Mutations in a minibinder against a cyanobacterial DUF6876 protein

The target was a DUF6876 domain-containing protein from Cyanophyceae.

Target sequence: MKIYIEVKVVESVEKINAKFKQLIGSDVIYQHWLGMRYTSGIKYLAEAAECFWLLDAIASHQNPYLLSNPQLQEFQIWRLVVQDKSGILICELDTNQEVMRQEIPYTNFPLPHIKLYLVQKVLLLPNEY

Starting binder sequence: NEKEELELKVKFIQKLIEVMSKKGTDKLTEKDLEEIYKEVMPDRLEEFEEFYEELKKYYGENN

Predicted structure:
């Protein structure tokens, strides 16, 4: 897993750096097919880790049931926890306050854990929060 | 009608995630996507080619 990701990143590092450099020069916000917004950092993550499905899953949960809680309209924590090629996607209202989870029976996600923030309806990397 | 279109897209995405999990891959073929489409949108089978082009636009044939 790590070797595959590192090799893939290394093989395209020059191209990725050039593209990332272009993106850093603008405040570009992208819109998912389902309407959720996300940063260029999130777009880069989705490309590099081949995890657009993760954006799909998070976007698919932005519905009246989840958003009936006004606090979740302004702030959501999303965590993906991976063990043995299976995962659990968890939405939290605040640290350790789980509001929903989705089982992911199979994933190739390269890290054992990632945390993302949805702030004012824009999905962010941890370092962008 | 925009609300109905969004609901169908959500159902398609949810089924897509389920199929990727069952197949153990995040790389699905056009045939896989067509099978999902037929299940989610059986009354719109004639519209698959247009839907597939829209889908390719957002999820990238560049991957």

All structures and binding effects described here were computed, and none was measured.

The first candidate changed I to R at position 13, in the binder's first helix, where isoleucine lay against target W33, L34 and D56. The result was a large predicted loss, and the starting design remained the baseline. No reliable bound arrangement emerged. A long, charged side chain probably could not be accommodated beside the target's nonpolar W33 and L34, even with an aspartate nearby.

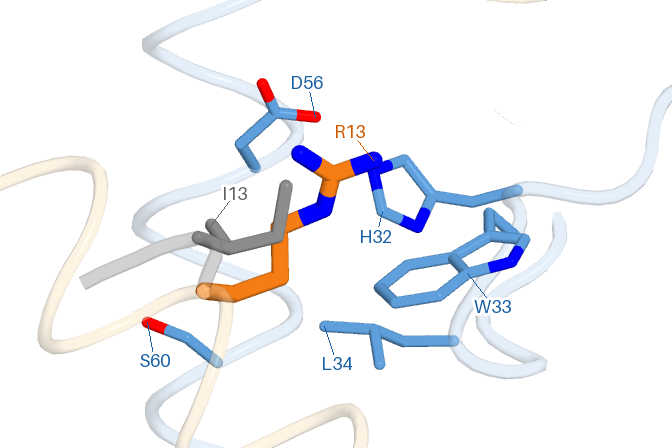
I to R at position 13, with the old side chain gray, the new one orange, and target residues including W33, L34 and D56 blue. The close-ups each come from a single predicted structure, whose polar contacts are dashed; some don't hold up in repeat predictions, and the text doesn't count them.

In the third helix, Y to E at position 59 replaced a tyrosine that touched and hydrogen-bonded to target D56. Predicted affinity was about the same, and tyrosine stayed. Glutamate found no lasting partner and the binder shifted on the target; the contacts did not explain why this cost so little.

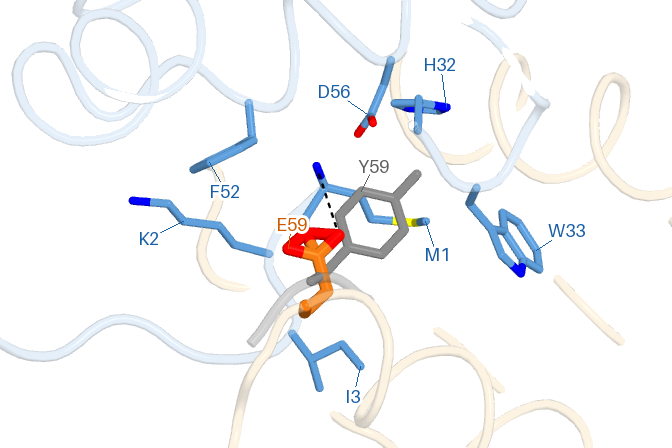
Y to E at position 59, with target W33, F52 and D56.

The mutation G to K at position 24 altered a loop glycine whose backbone hydrogen-bonded to target Y106. This candidate was predicted to bind more tightly and became the baseline. Lysine rested against the tyrosine, suggesting that its hydrocarbon stem offered the aromatic ring more than the backbone bond had.

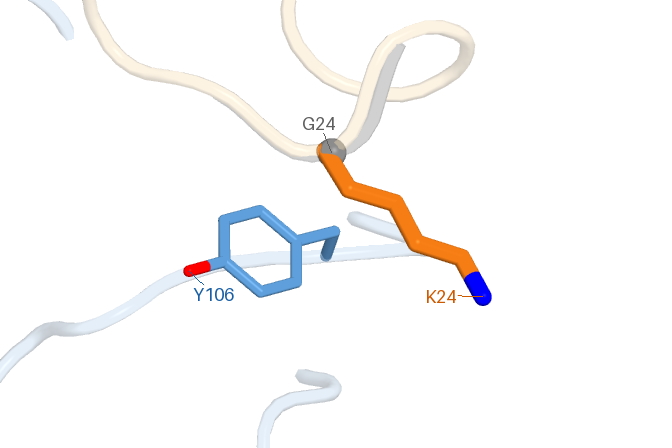
G to K at position 24, with target Y106.

Next came Q to T at position 14, where the first-helix glutamine only grazed target S60. The predicted effect was neutral, so glutamine was retained. Threonine made the same marginal contact.

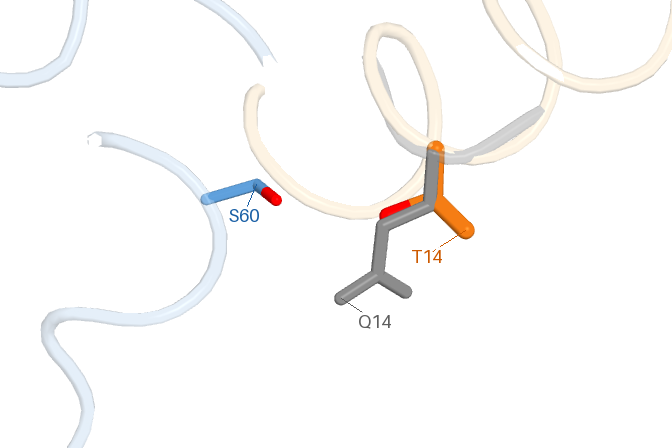
Q to T at position 14, with target S60.

One helical turn away, V to S at position 10 replaced a valine lying against target L34 and S60. A predicted gain followed, and serine was carried forward. It kept only the contact with target S60. Elsewhere, binder Q14 gained a hydrogen bond to target H61, while binder S21 lost its packing with target P105. A small polar residue may have let the helix settle better against this polar patch.

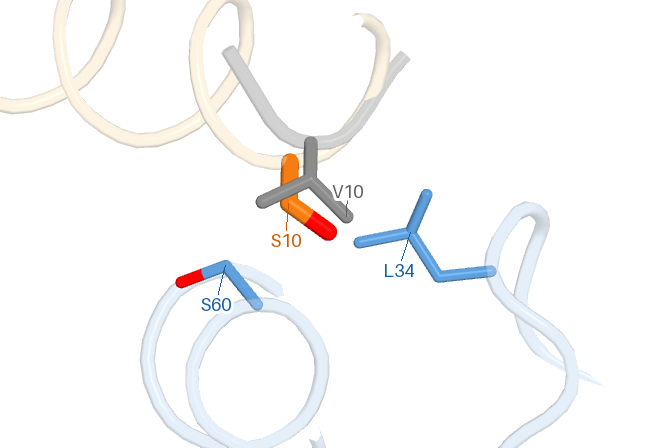
V to S at position 10, with target L34 and S60.

Near the start of that helix, L to M at position 6 changed another neighbour of target L34. Predicted affinity hardly moved, and the baseline stood. Methionine touched the same leucine, apparently an equivalent nonpolar contact.

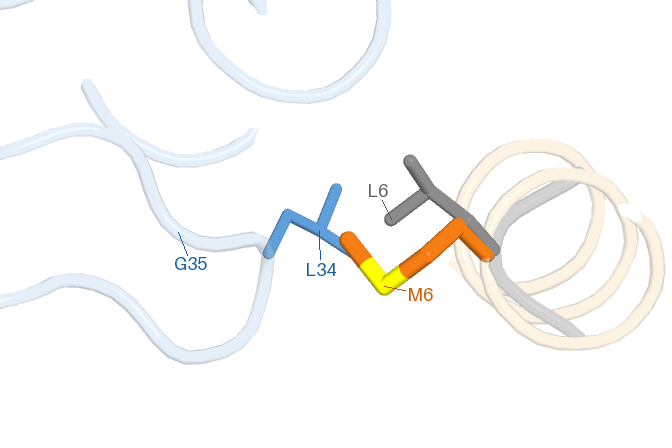
L to M at position 6, with target L34 and G35.

The mutation Q to L at position 14 removed a glutamine that by now hydrogen-bonded to target S60, H61 and Q102. It was expected to hurt and was dropped. Leucine lay against target S60 and H61, but its side chain could not form hydrogen bonds. That loss probably outweighed new bonds from binder Y58 to target H32 and D56. The neutral threonine mutation had been made before this network formed.

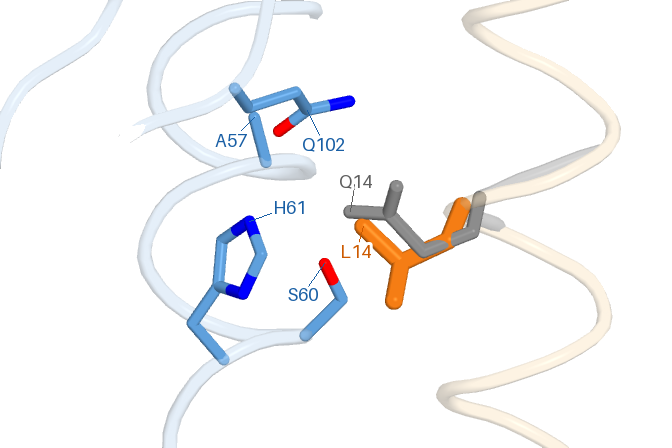
Q to L at position 14, with target S60, H61 and Q102.

Another candidate changed K to L at position 9, where the first-helix lysine leaned on target W33 and L34. Predicted affinity was lower, so lysine stayed. Leucine touched both residues, but hydrogen bonds from binder E54 to target W33 and from binder S21 to target Y106 disappeared as other contacts formed. The branched side chain may have disturbed the wider fit.

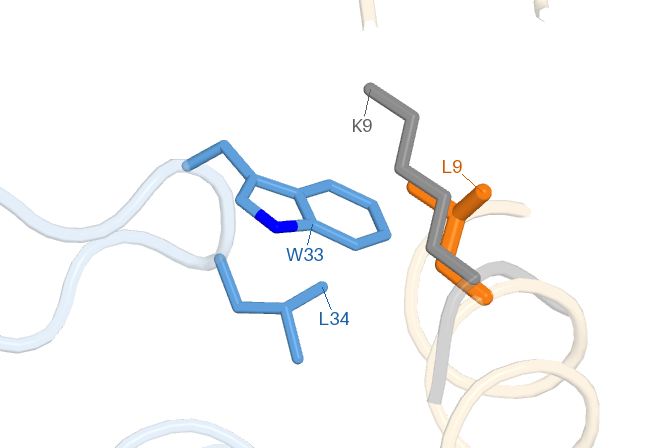
K to L at position 9, with target W33 and L34.

With L to M at position 16, the mutation fell on a first-helix residue that had no persistent contact with the target. The predicted effect was positive, and methionine joined the baseline. It had no steady target partner either, and binder I17 lost contact with target D56, leaving the gain unexplained by the interface.

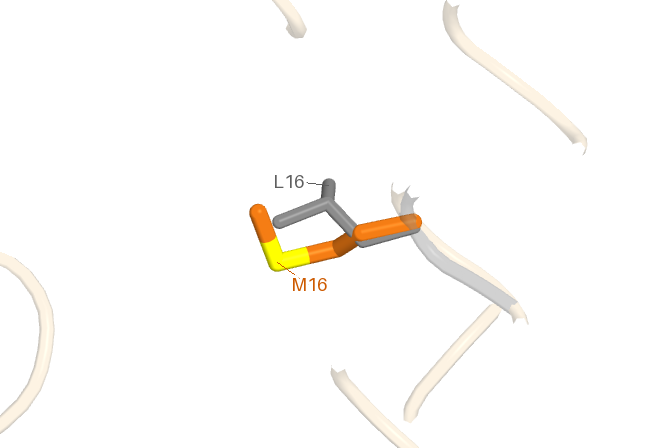
L to M at position 16, with the old binder overlaid on the new pose and no target residue near enough to draw.

The reversal K to G at position 24 took away the side chain resting on target Y106. This candidate was predicted to bind more weakly and was set aside. Glycine scarcely reached the tyrosine, supporting the inference that covering the ring mattered.

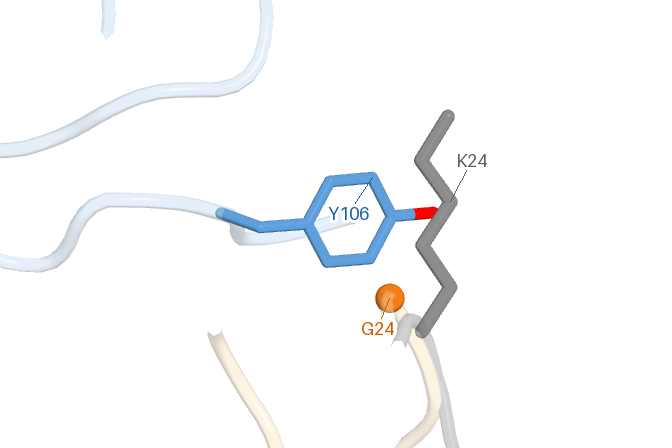
K to G at position 24, with target Y106.

In the same loop, D to E at position 26 lengthened an acidic residue close to the similarly charged target E50. There was little predicted change, and the mutation was not kept. Glutamate added packing and a hydrogen bond with target W53, but the likely charge repulsion remained.

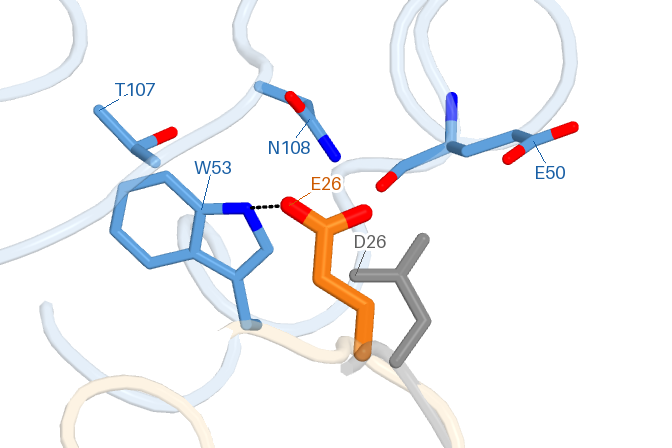
D to E at position 26, with target E50 and W53.

Changing S to V at position 10 restored the original residue where serine touched target S60. The outcome was a predicted loss, and serine remained. Valine regained target L34, but binder I13 lost contact with target S60. The added bulk plausibly held the helix in a poorer position.

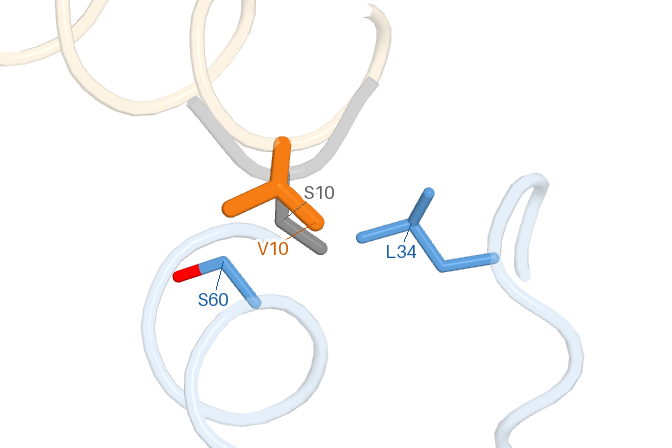
S to V at position 10, with target L34 and S60.

Toward the end of the first helix, S to T at position 21 replaced a serine hydrogen-bonded to the backbone of target Y106. The predicted effect was negative, leaving the baseline unchanged. Threonine touched target P105 and lacked the bond, perhaps because its extra methyl group turned the hydroxyl away.

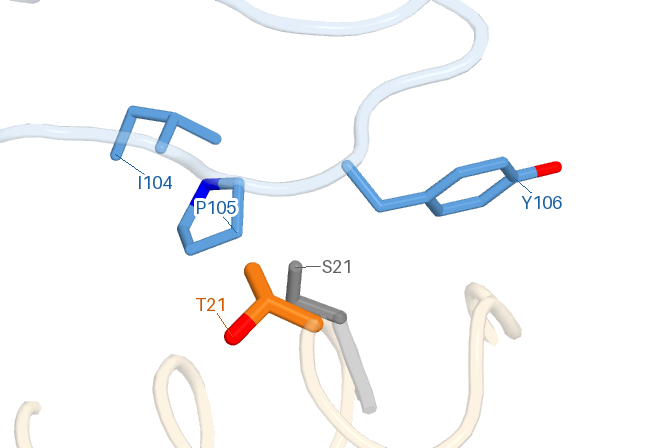
S to T at position 21, with target P105 and Y106.

The mutation D to N at position 26 put an amide in place of the carboxylate near target E50. Predicted affinity was higher, and this candidate became the baseline. Asparagine hydrogen-bonded to the side chain and backbone of target E50 and to target N108. Among other changes, binder M20 met target W53, while binder E54 left target W33. Exchanging a repelling charge for a hydrogen-bond donor probably accomplished what lengthening the acid had not.

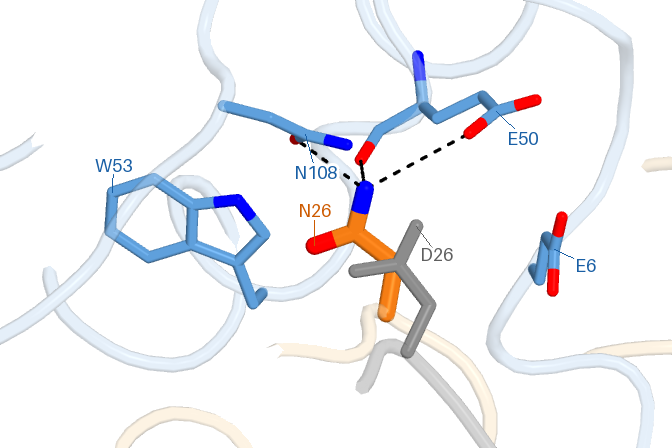
D to N at position 26, with target E50, W53 and N108.

In the third helix, K to Q at position 56 replaced a lysine touching target M1 and I3. Predicted binding was essentially unchanged, and lysine was retained. Glutamine held neither contact, which suggested that they contributed little.

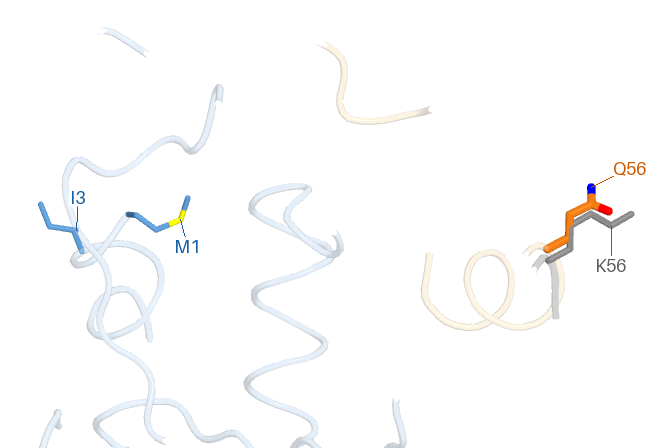
K to Q at position 56, with target M1 and I3.

The mutation I to A at position 13 shortened a side chain then touching target W33, L34, D56 and S60. It was expected to help and was kept. Alanine touched only target W33, and a few contacts elsewhere were lost, but binder Q14 regained its bond to target H61 and binder I17 returned to target D56. Together with the arginine result, this suggested a tight space where a small residue let neighbouring side chains engage.

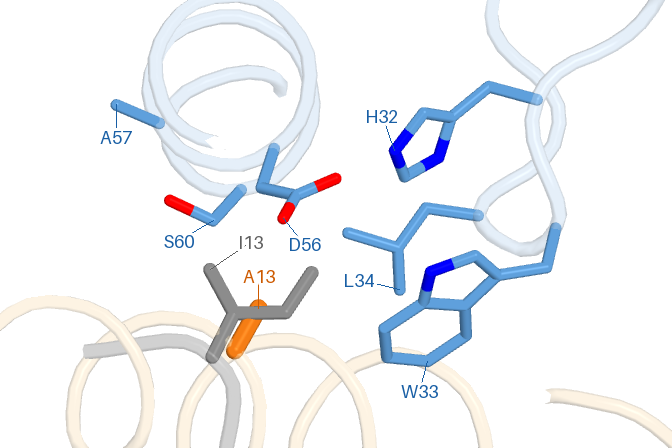
I to A at position 13, with target W33, L34, D56 and S60.

That candidate was the best overall, with a large predicted gain over the start and a confidently modelled interface. It carried the new binder residues S10, A13, M16, K24 and N26.

Final binder sequence: NEKEELELKSKFAQKMIEVMSKKKTNKLTEKDLEEIYKEVMPDRLEEFEEFYEELKKYYGENN

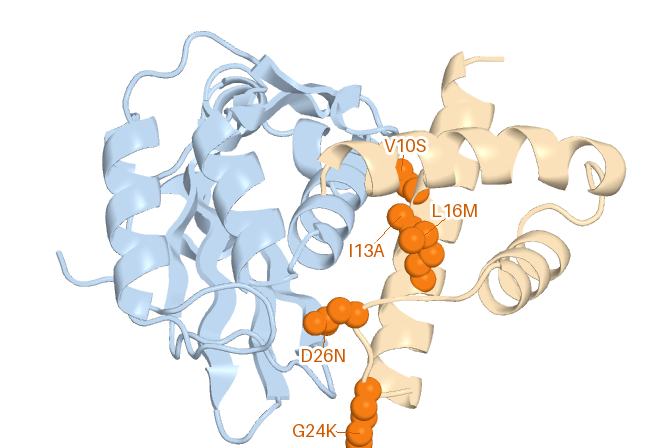
The final complex, with the target pale blue, the binder pale orange, and side chains that differ from the start as orange spheres.

The predictions favored a binder that surrounded target W33, here with K9, A13, F51, L55, Y58 and Y59, although Y59 could be replaced with little effect and F51, L55 and Y58 were never varied. Along the binder's first helix, they favored small residues at positions 10 and 13, glutamine at 14 to bond with target S60, H61 and Q102, and serine at 21 to reach the backbone of target Y106. Methionine was preferred at 16 for no evident reason. In the binder's loop, they favored lysine at 24 against target Y106 and a neutral amide at 26 beside target E50.

The predictions argued against arginine at binder position 13, leucine at 9 or 14, glycine at 24 and a negative charge at 26. They also disfavored valine at 10 and threonine at 21, two sites where serine fared better than a branched residue offering more nonpolar surface.